Reading a nanobody interface on an SseB C-terminal domain protein, one substitution at a time

The target here is an SseB protein C-terminal domain-containing protein from Pseudomonadaceae, and the binder is a nanobody, a single antibody domain that makes most of its contacts through three loops called CDR1, CDR2 and CDR3. The structures are computed, and every effect on binding described below likewise comes from a structure prediction model, not from a laboratory test. Whether any of these designs binds in reality is unknown.

Target sequence: MSSTIHSTHYADSPDLALAALRHPTLEQALSSACAQLAVREAYLAALRDPAIGPQPRLLLAISGADVRGQRRLAALVAELLPDEVELDLIELADDNLSRAVRERCQAFYCA
Starting nanobody: QVQLQESGGGLVQPGGSLRLSCAASGTIFSFISMGWYRQAPGKERELVASIGFTGKARYAESVEGRFTISRDNVKNTLYLQMNSLKPEDTAMYYCRDFYGTSWGQGTQVTVSS

Structure prediction before any mutation:
Amino acid sequence: MSSTIHSTHYADSPDLALAALRHPTLEQALSSACAQLAVREAYLAALRDPAIGPQPRLLLAISGADVRGQRRLAALVAELLPDEVELDLIELADDNLSRAVRERCQAFYCA
Amino acid sequence: QVQLQESGGGLVQPGGSLRLSCAASGTIFSFISMGWYRQAPGKERELVASIGFTGKARYAESVEGRFTISRDNVKNTLYLQMNSLKPEDTAMYYCRDFYGTSWGQGTQVTVSS
């Protein structure tokens, strides 16, 4: 039995790499911003992939917003998180990671 | 699609300095963590330094205090300033976002007297 060591997208990784995250305070703050920024859907997830490092990462996955809106959302999350928490923001697309996010996580915002 | 091109490697004496650059073309890389990796002959590729989109950097223990990663979101360029170089830093150096699908050619750093 082998696992993918050089997965380039987390959607190729086992289920252990992606977990839904619930953070009511952050979700509430982000939902207000999502409505103003024409976000269609938004998800929070915890991501762990040994191929990129041992520490878990926070993933904010969104659709609908343009680059300026994405930047504003990323900045808001960074203001609200402890310095030691790693954060990435992705735009949902037709790829394996995005499908895994939609399948395993519940959107905290839907327009 | 994002294309990444490493440059700035070379031959340097122990104690010397080099600055590596990683030029990104295509779409914006500023919301995703980026990293510098290295691979010496006969060894596994290892993460040397990473930087998130807010500018927070992390380093492998072997380079902390000597290397500095930075990013310029206007130029879409990632940098690695390497000071106090040691022979053990000799390797091919690569940049990549954490979700990338492929490696570039890399840039060779050789530290030798």
């Amino acid at each position: 039995m082998s696992s993918t060591i050089h997965s380039t997208h987390y959607a190729d990784s086992p289920d252990l790499a992606l977990a839904a995250l619930r953070h009511p305070t952050l979700e509430q703050a982000l939902s207000s911003a999502c409505a103003q920024l024409a976000v269609r859907e938004a998800y929070l997830a915890a991501l762990r992939d040994p191929a990129i490092g041992p520490q878990p990462r926070l993933l904010l996955a969104i659709s609908g917003a343009d680059v300026r809106g994405q930047r504003r959302l990323a900045a808001l999350v960074a203001e609200l998180l402890p310095d030691e928490v790693e954060l990435d923001l992705i735009e949902l697309a037709d790829d394996n990671l995005s499908r895994a996010v939609r399948e395993r996580c519940q959107a905290f915002y839907c327009a | 699609q994002v294309q990444l091109q490493e440059s700035g490697g070379g031959l340097v004496q122990p104690g010397g300095s080099l600055r590596l650059s990683c030029a990104a073309s295509g779409t914006i890389f500023s919301f995703i963590s980026m990293g510098w990796y290295r691979q010496a002959p006969g060894k596994e590729r290892e993460l040397v330094a990473s930087i998130g989109f807010t500018g927070k950097a992390r380093y492998a223990e072997s380079v902390e205090g000597r290397f500095t990663i930075s990013r310029d979101n206007v130029k879409n360029t990632l940098y690695l300033q390497m000071n106090s170089l040691k022979p053990e830093d000799t390797a091919m150096y690569y940049c990549r976002d954490f979700y990338g699908t492929s490696w570039g050619q890399g840039t060779q750093v050789t530290v030798s007297s």

Residues are numbered sequentially along each chain, so the nanobody positions do not follow a standard antibody scheme. In the starting design, all three loops met the target. In CDR1, the binder's F31 lay against the target's Q70, R71 and A74, while S33 hydrogen-bonded to the target's R57 and D88. In CDR2, F53 rested on A74 and L87 of the target, and R58 formed a salt bridge with E86. In CDR3, F98 sat against the target's I52 and R57, Y99 reached Y10, L47 and D88 with a hydrogen bond to D88, and T101 touched H9. The surface being covered is therefore mixed: greasy patches, with the charged residues R57, E86 and D88 among them. Each variant below is compared with the current lead, meaning the best design up to that point.

The first variant carried F98M in CDR3, replacing the phenylalanine that lay against the target's I52 and R57. Variant F98M behaved as a much improved binder in the predictions, and it became the current lead. M98 still touched I52 and R57, but the nanobody settled into a shifted pose in which the binder's framework residue Y37 also packed against I52 and hydrogen-bonded to its backbone. Methionine is more flexible than phenylalanine, which may have helped this arrangement form, though the contacts at position 98 alone do not explain the size of the gain.

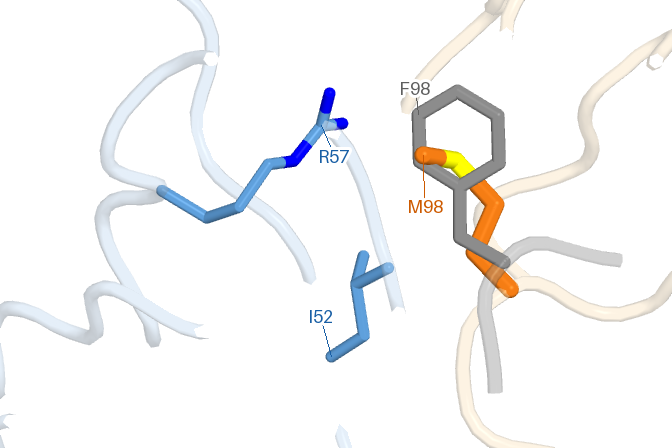
Close-up of F98M, with the old side chain in gray, the new one in orange and the target's I52 and R57 in blue. Each close-up shows one of several predicted models, with close polar atoms joined by dashes; some don't hold up in repeat predictions, and the text doesn't count them.

Next came two substitutions together, F31T in CDR1 and R58L in CDR2. F31 covered the target's Q70, R71 and A74. R58 had lost its salt bridge when the pose shifted and now only grazed E86. On the matter of F31T with R58L, predicted binding improved, and the pair was carried forward. T31 kept contact with Q70 and R71 and added a hydrogen bond to Q70, L58 made only slight contact with R57, and the binder's S30 gained a hydrogen bond to R71. A small polar side chain plausibly suits the polar Q70, but the two changes were never separated, so neither can claim the improvement.

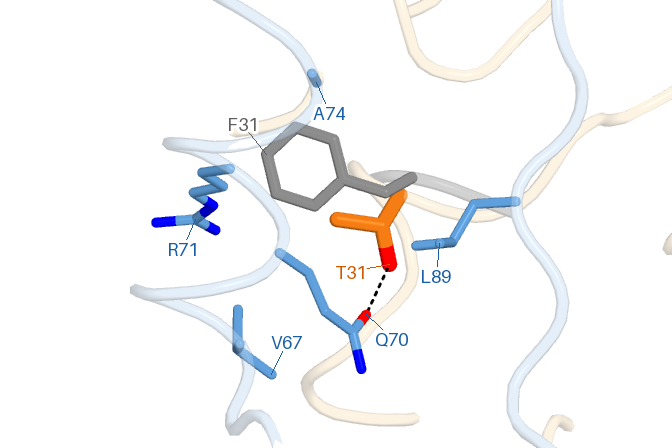
Close-up of F31T, with the target's V67, Q70, R71, A74 and L89 drawn.

The variant after that changed Y99 in CDR3 to leucine, Y99L. In the current lead, this tyrosine was buried among the target's I52, L59, I90 and L97 and hydrogen-bonded to D88. The Y99L variant looked like a far worse binder than the current lead in the predictions, and it was set aside. The model offered no reliable placement for it, so its contacts cannot be described. Leucine is greasy enough for the nonpolar neighbors but has no hydroxyl for D88, a likely contributor to the loss.

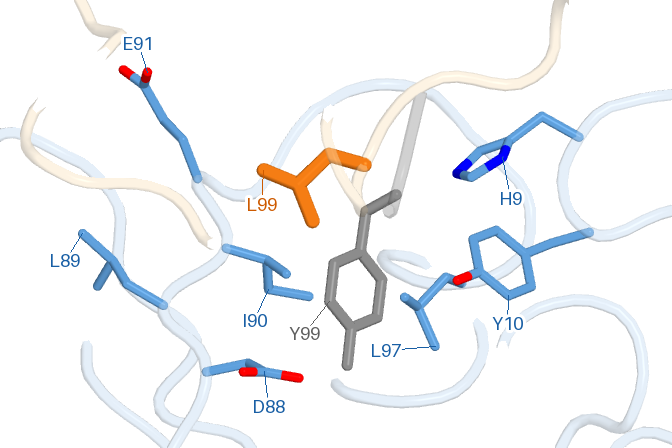
Close-up of Y99L laid onto the earlier design's pose, with the target's H9, Y10, D88, L89, I90, E91 and L97 drawn.

S50R followed, in CDR2, where the small S50 hydrogen-bonded to the target's R57. In the S50R variant, the predicted interaction with the target was greatly weakened, and the current lead stayed in place. R50 did form salt bridges with E86 and D88, but it also put a positive charge close to the positive R57. The pose moved, and the contacts of the binder's Y37 with I52 disappeared, as did the hydrogen bond from T31 to Q70. The likely reason is that a long, charged side chain next to R57 cost more than the new salt bridges returned.

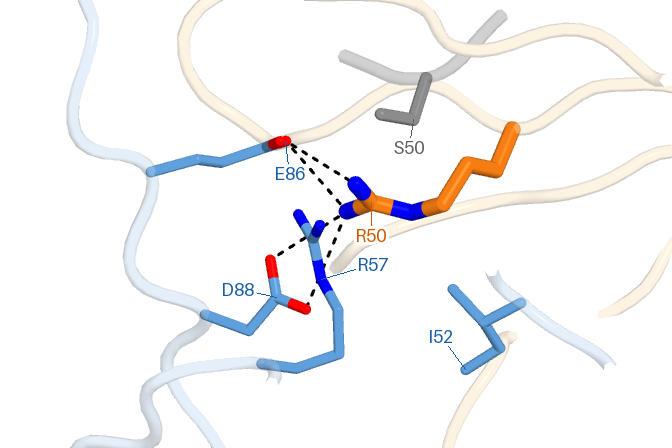
Close-up of S50R, with the target's I52, R57, E86 and D88 drawn.

Another pair came next: L58V in CDR2 and Y99T in CDR3. L58 made little contact beyond a brush with the target's R57, whereas Y99 held the nonpolar pocket and the hydrogen bond to D88. When L58V and Y99T were introduced together, the complex with the target was predicted to be far weaker, so neither was kept. No dependable pose emerged. Threonine has a hydroxyl but is much smaller than tyrosine and has no ring, so it probably could not fill the same space, although the pairing leaves the share of each change open.

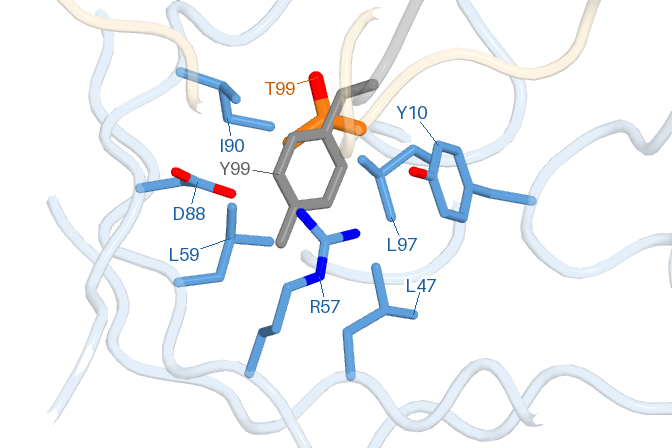
Close-up of Y99T, with the target's Y10, L47, R57, L59, D88, I90 and L97 drawn.

I28V was a subtle change in CDR1, trimming a side chain that rested on the target's V67. The predicted binding outcome for I28V, with the current lead as the point of comparison, was a gain, and valine was carried forward. V28 itself made less contact, only grazing V67 and Q70, while the binder's F53 picked up contact with Q70. Perhaps the slightly smaller side chain eased the fit nearby, but the contacts give only a thin explanation.

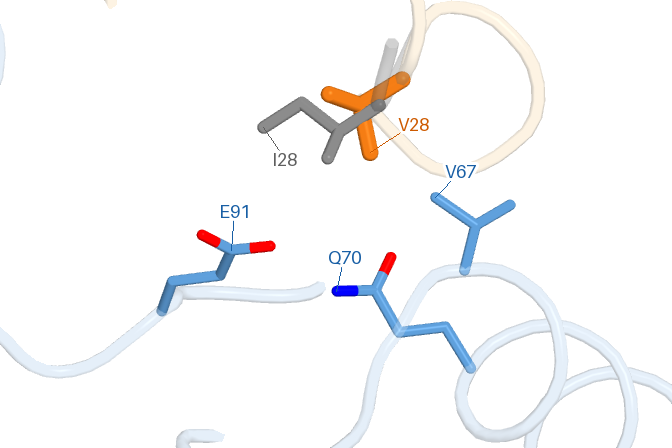
Close-up of I28V, with the target's V67, Q70 and E91 drawn.

Two serines then changed at once, S33R in CDR1 and S50G in CDR2. S33 hydrogen-bonded to the target's D88, and S50 to R57. Variant S33R with S50G behaved as a severely compromised binder in the predictions, and the lead did not change. R33 formed salt bridges with E86 and D88 but also crowded the like-charged R57, while G50 had no steady contact with the target. The pose shifted, and Y37 again lost I52. As with S50R, positive charge beside R57 is a plausible problem, though here the loss of the serine at position 50 may also have mattered.

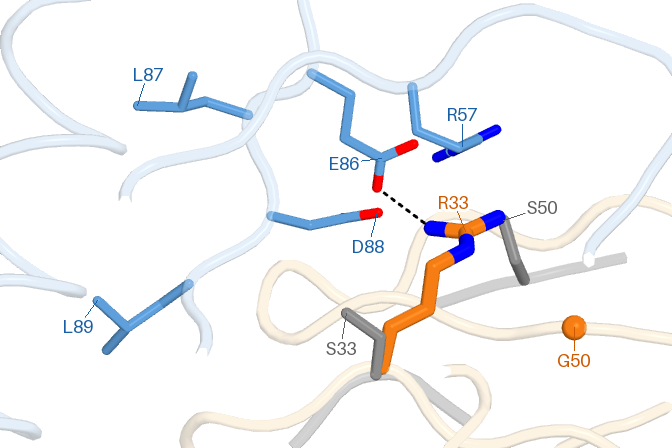
Close-up of S33R and S50G, with the target's R57, E86, L87, D88 and L89 drawn.

F53Y altered the center of CDR2. In the current lead, F53 nestled among many target residues, including L60, L73, A74, V77, L87 and L89, while its backbone hydrogen-bonded to E86 and to the backbone of L87. On the matter of F53Y, predicted binding suffered badly, and phenylalanine remained. Y53 kept only A74 and L89 as packing partners, its side chain hydrogen-bonded to the backbone of L87, and the pose shifted. The added hydroxyl probably sits poorly in a mostly nonpolar patch.

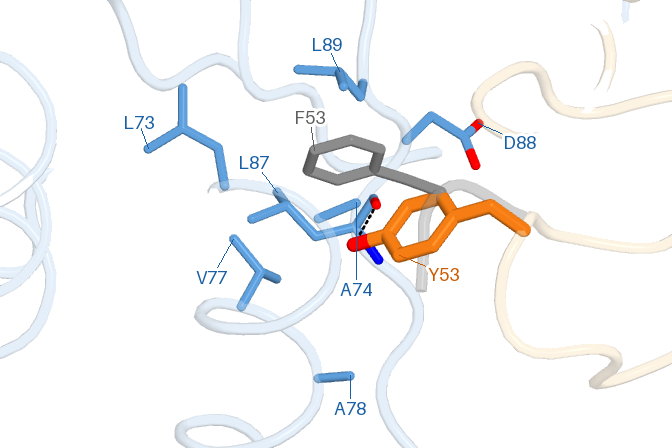
Close-up of F53Y, with the target's L73, A74, V77, A78, L87, D88 and L89 drawn.

The same position was then given leucine, F53L, in place of the phenylalanine and its broad set of contacts. The F53L variant looked like neither a better nor a worse binder than the current lead in the predictions, and F53 was retained. L53 packed on fewer residues, A74, L87 and L89, but its backbone kept the hydrogen bond to the backbone of L87. The binder's K56 rearranged around D83 and E84. Leucine is also nonpolar, which may be why it was tolerated despite its smaller size.

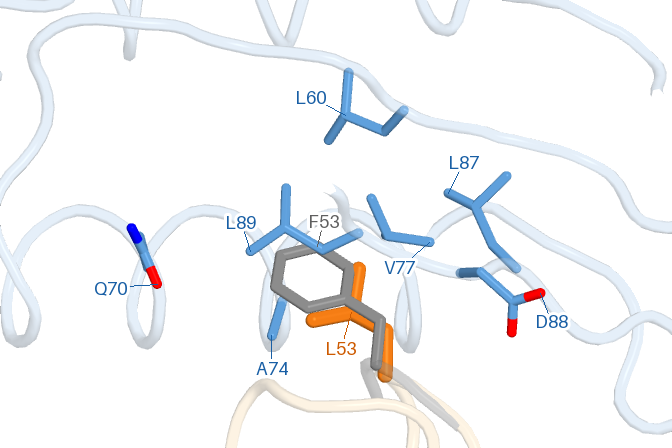
Close-up of F53L, with the target's L60, Q70, A74, V77, L87, D88 and L89 drawn.

Y99F returned to CDR3 with the most conservative change available there, removing only the hydroxyl of Y99. That tyrosine touched the target's H6, I52, L59, I90 and L97 and hydrogen-bonded to D88. In the Y99F variant, the predicted interaction with the target was greatly weakened, and tyrosine stayed. The new contacts are unknown because the model did not settle on a pose. Since the aromatic ring was preserved, the missing hydrogen bond to D88 is the most likely reason.

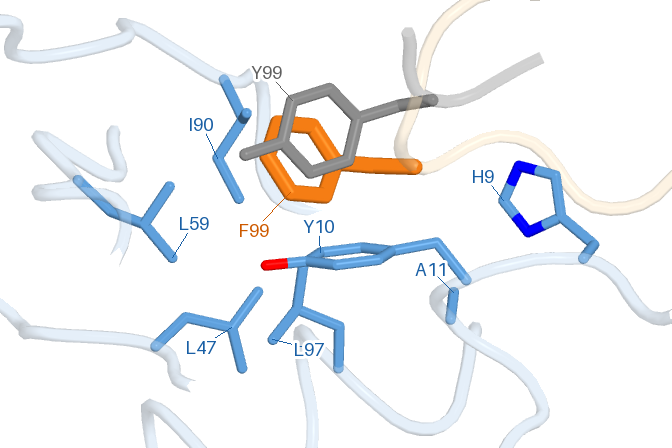
Close-up of Y99F, with the target's H9, Y10, A11, L47, L59, I90 and L97 drawn.

Y99W tested a larger aromatic side chain against the same surroundings and the same D88 partner. When Y99W was introduced, the complex with the target was predicted to be far weaker, and the current lead held. Once more, no trustworthy pose was available. Tryptophan keeps aromatic character but is bulkier and lacks the tyrosine hydroxyl, and either difference could account for the loss.

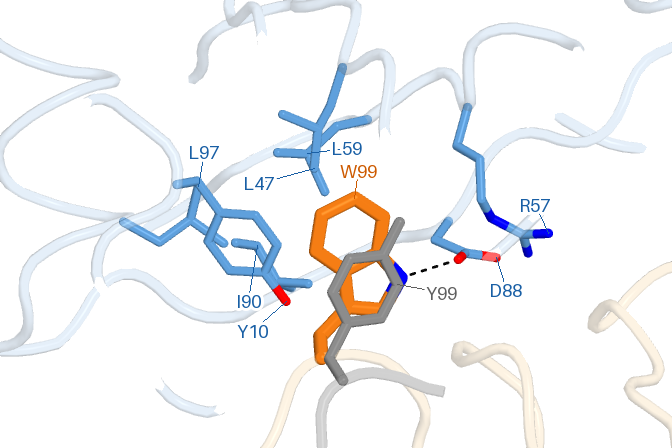
Close-up of Y99W, with the target's Y10, L47, R57, L59, D88, I90 and L97 drawn.

G52S in CDR2 and T101E in CDR3 arrived together. G52 made only light contact with the target's E86, L87 and D88, and T101 lay against I5. The predicted binding outcome for G52S with T101E, with the current lead as the point of comparison, was a heavy loss, and both were dropped. S52 still only grazed E86. E101 moved to N96, hydrogen-bonding to its backbone, but came close to the like-charged D95. The pose shifted, and the hydrogen bond from the binder's S50 to R57 was lost. Repulsion between E101 and D95 is a reasonable suspect, but the serine cannot be cleared.

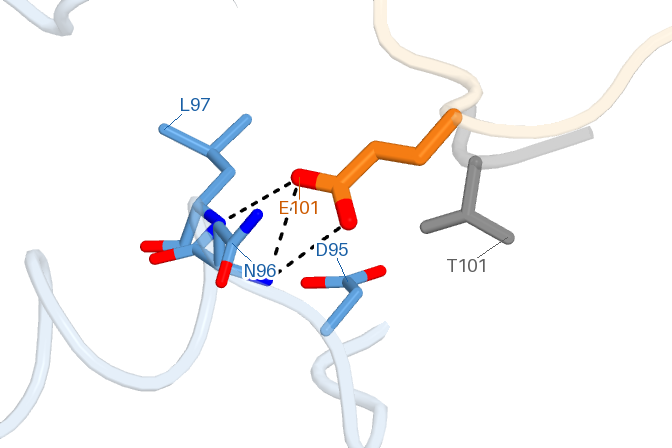
Close-up of T101E, with the old binder laid onto the new pose and the target's D95, N96 and L97 drawn.

M98F and G100M, both in CDR3, formed the next pair. M98 rested on the target's I52 and R57, and G100 had no steady contact. Variant M98F with G100M behaved as a much compromised binder in the predictions, so M98 and G100 stayed. F98 touched the same two residues, and M100 found no lasting partner, yet the pose shifted and the binder's Y37 lost its hydrogen bond to I52. The direct contacts do not explain the drop. It agrees with the earlier gain from F98M, but the bulkier side chain at position 100 may share the blame.

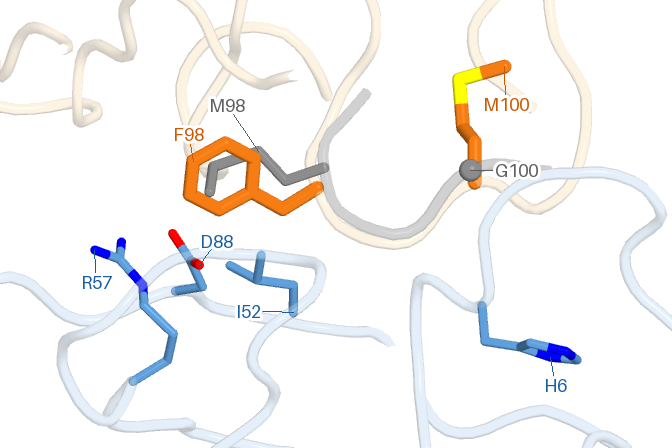
Close-up of M98F and G100M, with the target's H6, I52, R57 and D88 drawn.

F53H put a polar ring in the place of F53, which was still spread across the nonpolar patch around the target's A74, L87 and L89. On the matter of F53H, predicted binding suffered severely, and phenylalanine was kept. H53 hydrogen-bonded to the backbone of L87 but had none of the former packing, and the pose shifted. Histidine's polarity is the probable mismatch, in line with the result for tyrosine.

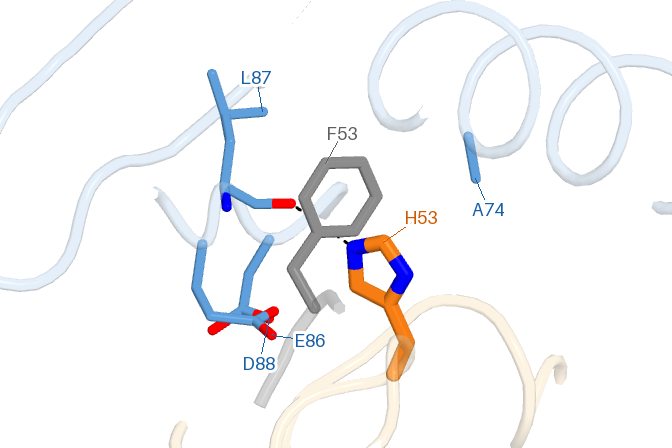
Close-up of F53H, with the old binder laid onto the new pose and the target's A74, E86, L87 and D88 drawn.

S33L in CDR1 was combined with G52D in CDR2. S33 hydrogen-bonded to the target's D88, and G52 lightly touched E86, L87 and D88. The variant with S33L and G52D looked like a far worse binder than the current lead in the predictions, and neither change was adopted. It had no dependable pose. Leucine cannot make the hydrogen bond to D88, and an aspartate at position 52 would add negative charge near E86 and D88, so both changes are plausible culprits.

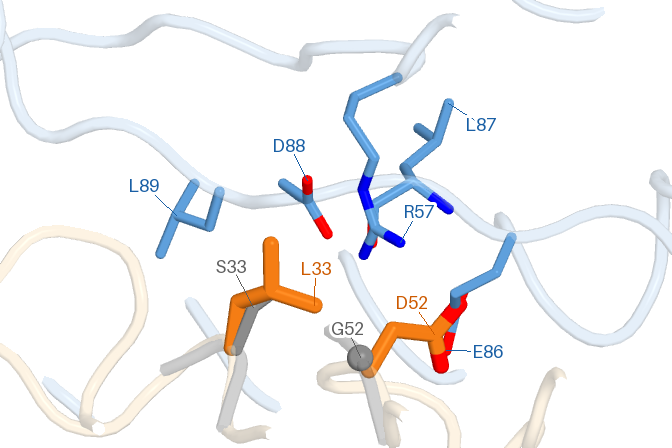
Close-up of S33L and G52D laid onto the earlier design's pose, with the target's R57, E86, L87, D88 and L89 drawn.

T31V in CDR1 and Y99M in CDR3 were also made together. T31 hydrogen-bonded to the target's Q70, and Y99 to D88. In the variant with T31V and Y99M, the predicted interaction with the target was greatly weakened, and the lead was unchanged. The pose was again unreliable. Both replacements remove a hydroxyl, which probably matters, but the result does not show how much each one cost.

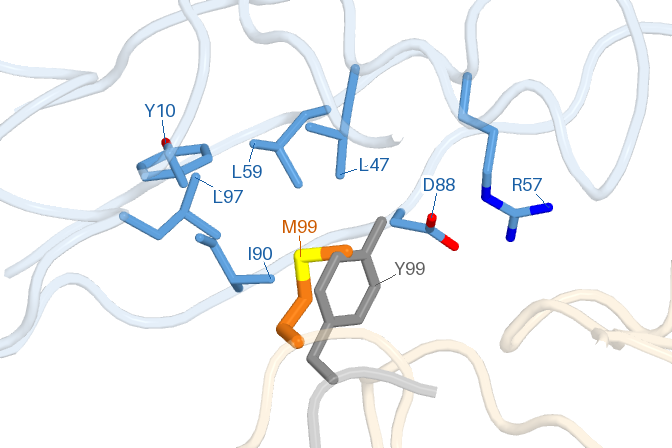
Close-up of Y99M, with the target's Y10, L47, R57, L59, D88, I90 and L97 drawn.

The last variant was R96D, at the start of CDR3, where R96 barely reached the target's A51. When R96D was introduced, the complex with the target was predicted to be far weaker, and arginine stayed. No dependable pose was found, and so slight a contact does not explain so large an effect. The substitution reverses the charge, but how that would weaken binding is unclear.

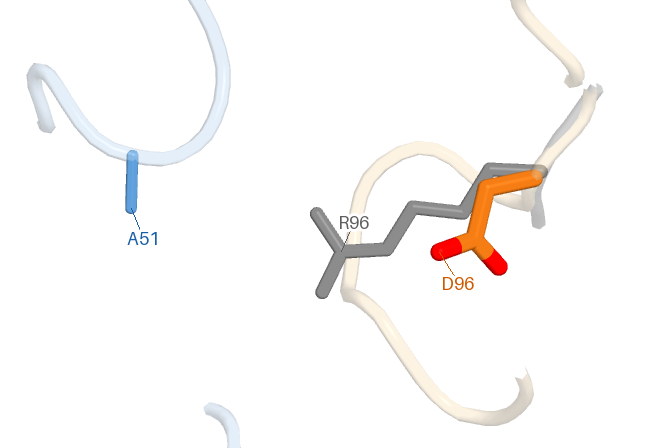
Close-up of R96D laid onto the earlier design's pose, with the target's A51 drawn.

The best design overall is therefore the one carrying F98M, F31T, R58L and I28V, predicted to be a far better binder than the starting nanobody.

Final nanobody: QVQLQESGGGLVQPGGSLRLSCAASGTVFSTISMGWYRQAPGKERELVASIGFTGKALYAESVEGRFTISRDNVKNTLYLQMNSLKPEDTAMYYCRDMYGTSWGQGTQVTVSS

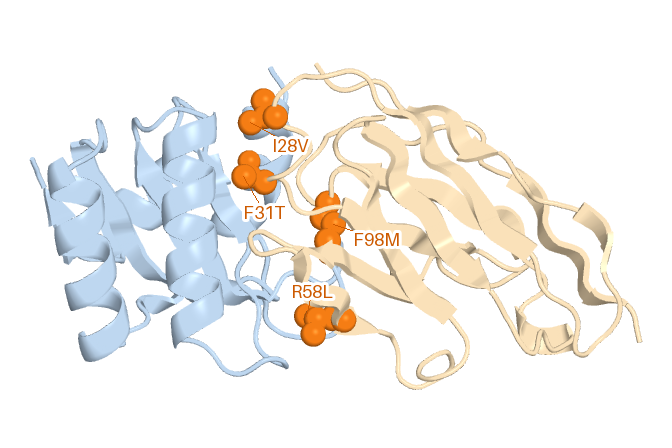
The whole final complex, with the target in pale blue, the binder in pale orange and the side chains that differ from the start as orange spheres.

What does this target want from a binder? Above all, the predictions favor tyrosine at position 99. It fills a pocket lined by the target's H6, I52, L59, I90 and L97 while hydrogen-bonding to D88, and every replacement fared far worse, alone or in a pair. The phenylalanine result suggests that the ring is not enough without the hydroxyl.

Position 53 calls for a nonpolar side chain against the patch formed by L60, L73, A74, V77, L87 and L89. Phenylalanine and leucine were predicted to be equivalent there, while tyrosine and histidine were much worse. At position 98, methionine is favored over phenylalanine, most clearly in the first variant, where it changed alone.

Around R57, E86 and D88, small polar side chains look best. S50 hydrogen-bonds to R57 and S33 to D88, and arginine at position 50 was predicted to be harmful even though it gained salt bridges. The evidence at position 33 is weaker because its changes always came with others. Threonine at 31, near Q70, and leucine at 58 arrived together in a better design, so their separate value is unsettled, while valine at 28 brought a gain of its own.

The predictions advise against adding positive charge beside R57, and more tentatively against negative charge near D95 or near E86 and D88. They also favor keeping R96, for reasons the contacts do not reveal.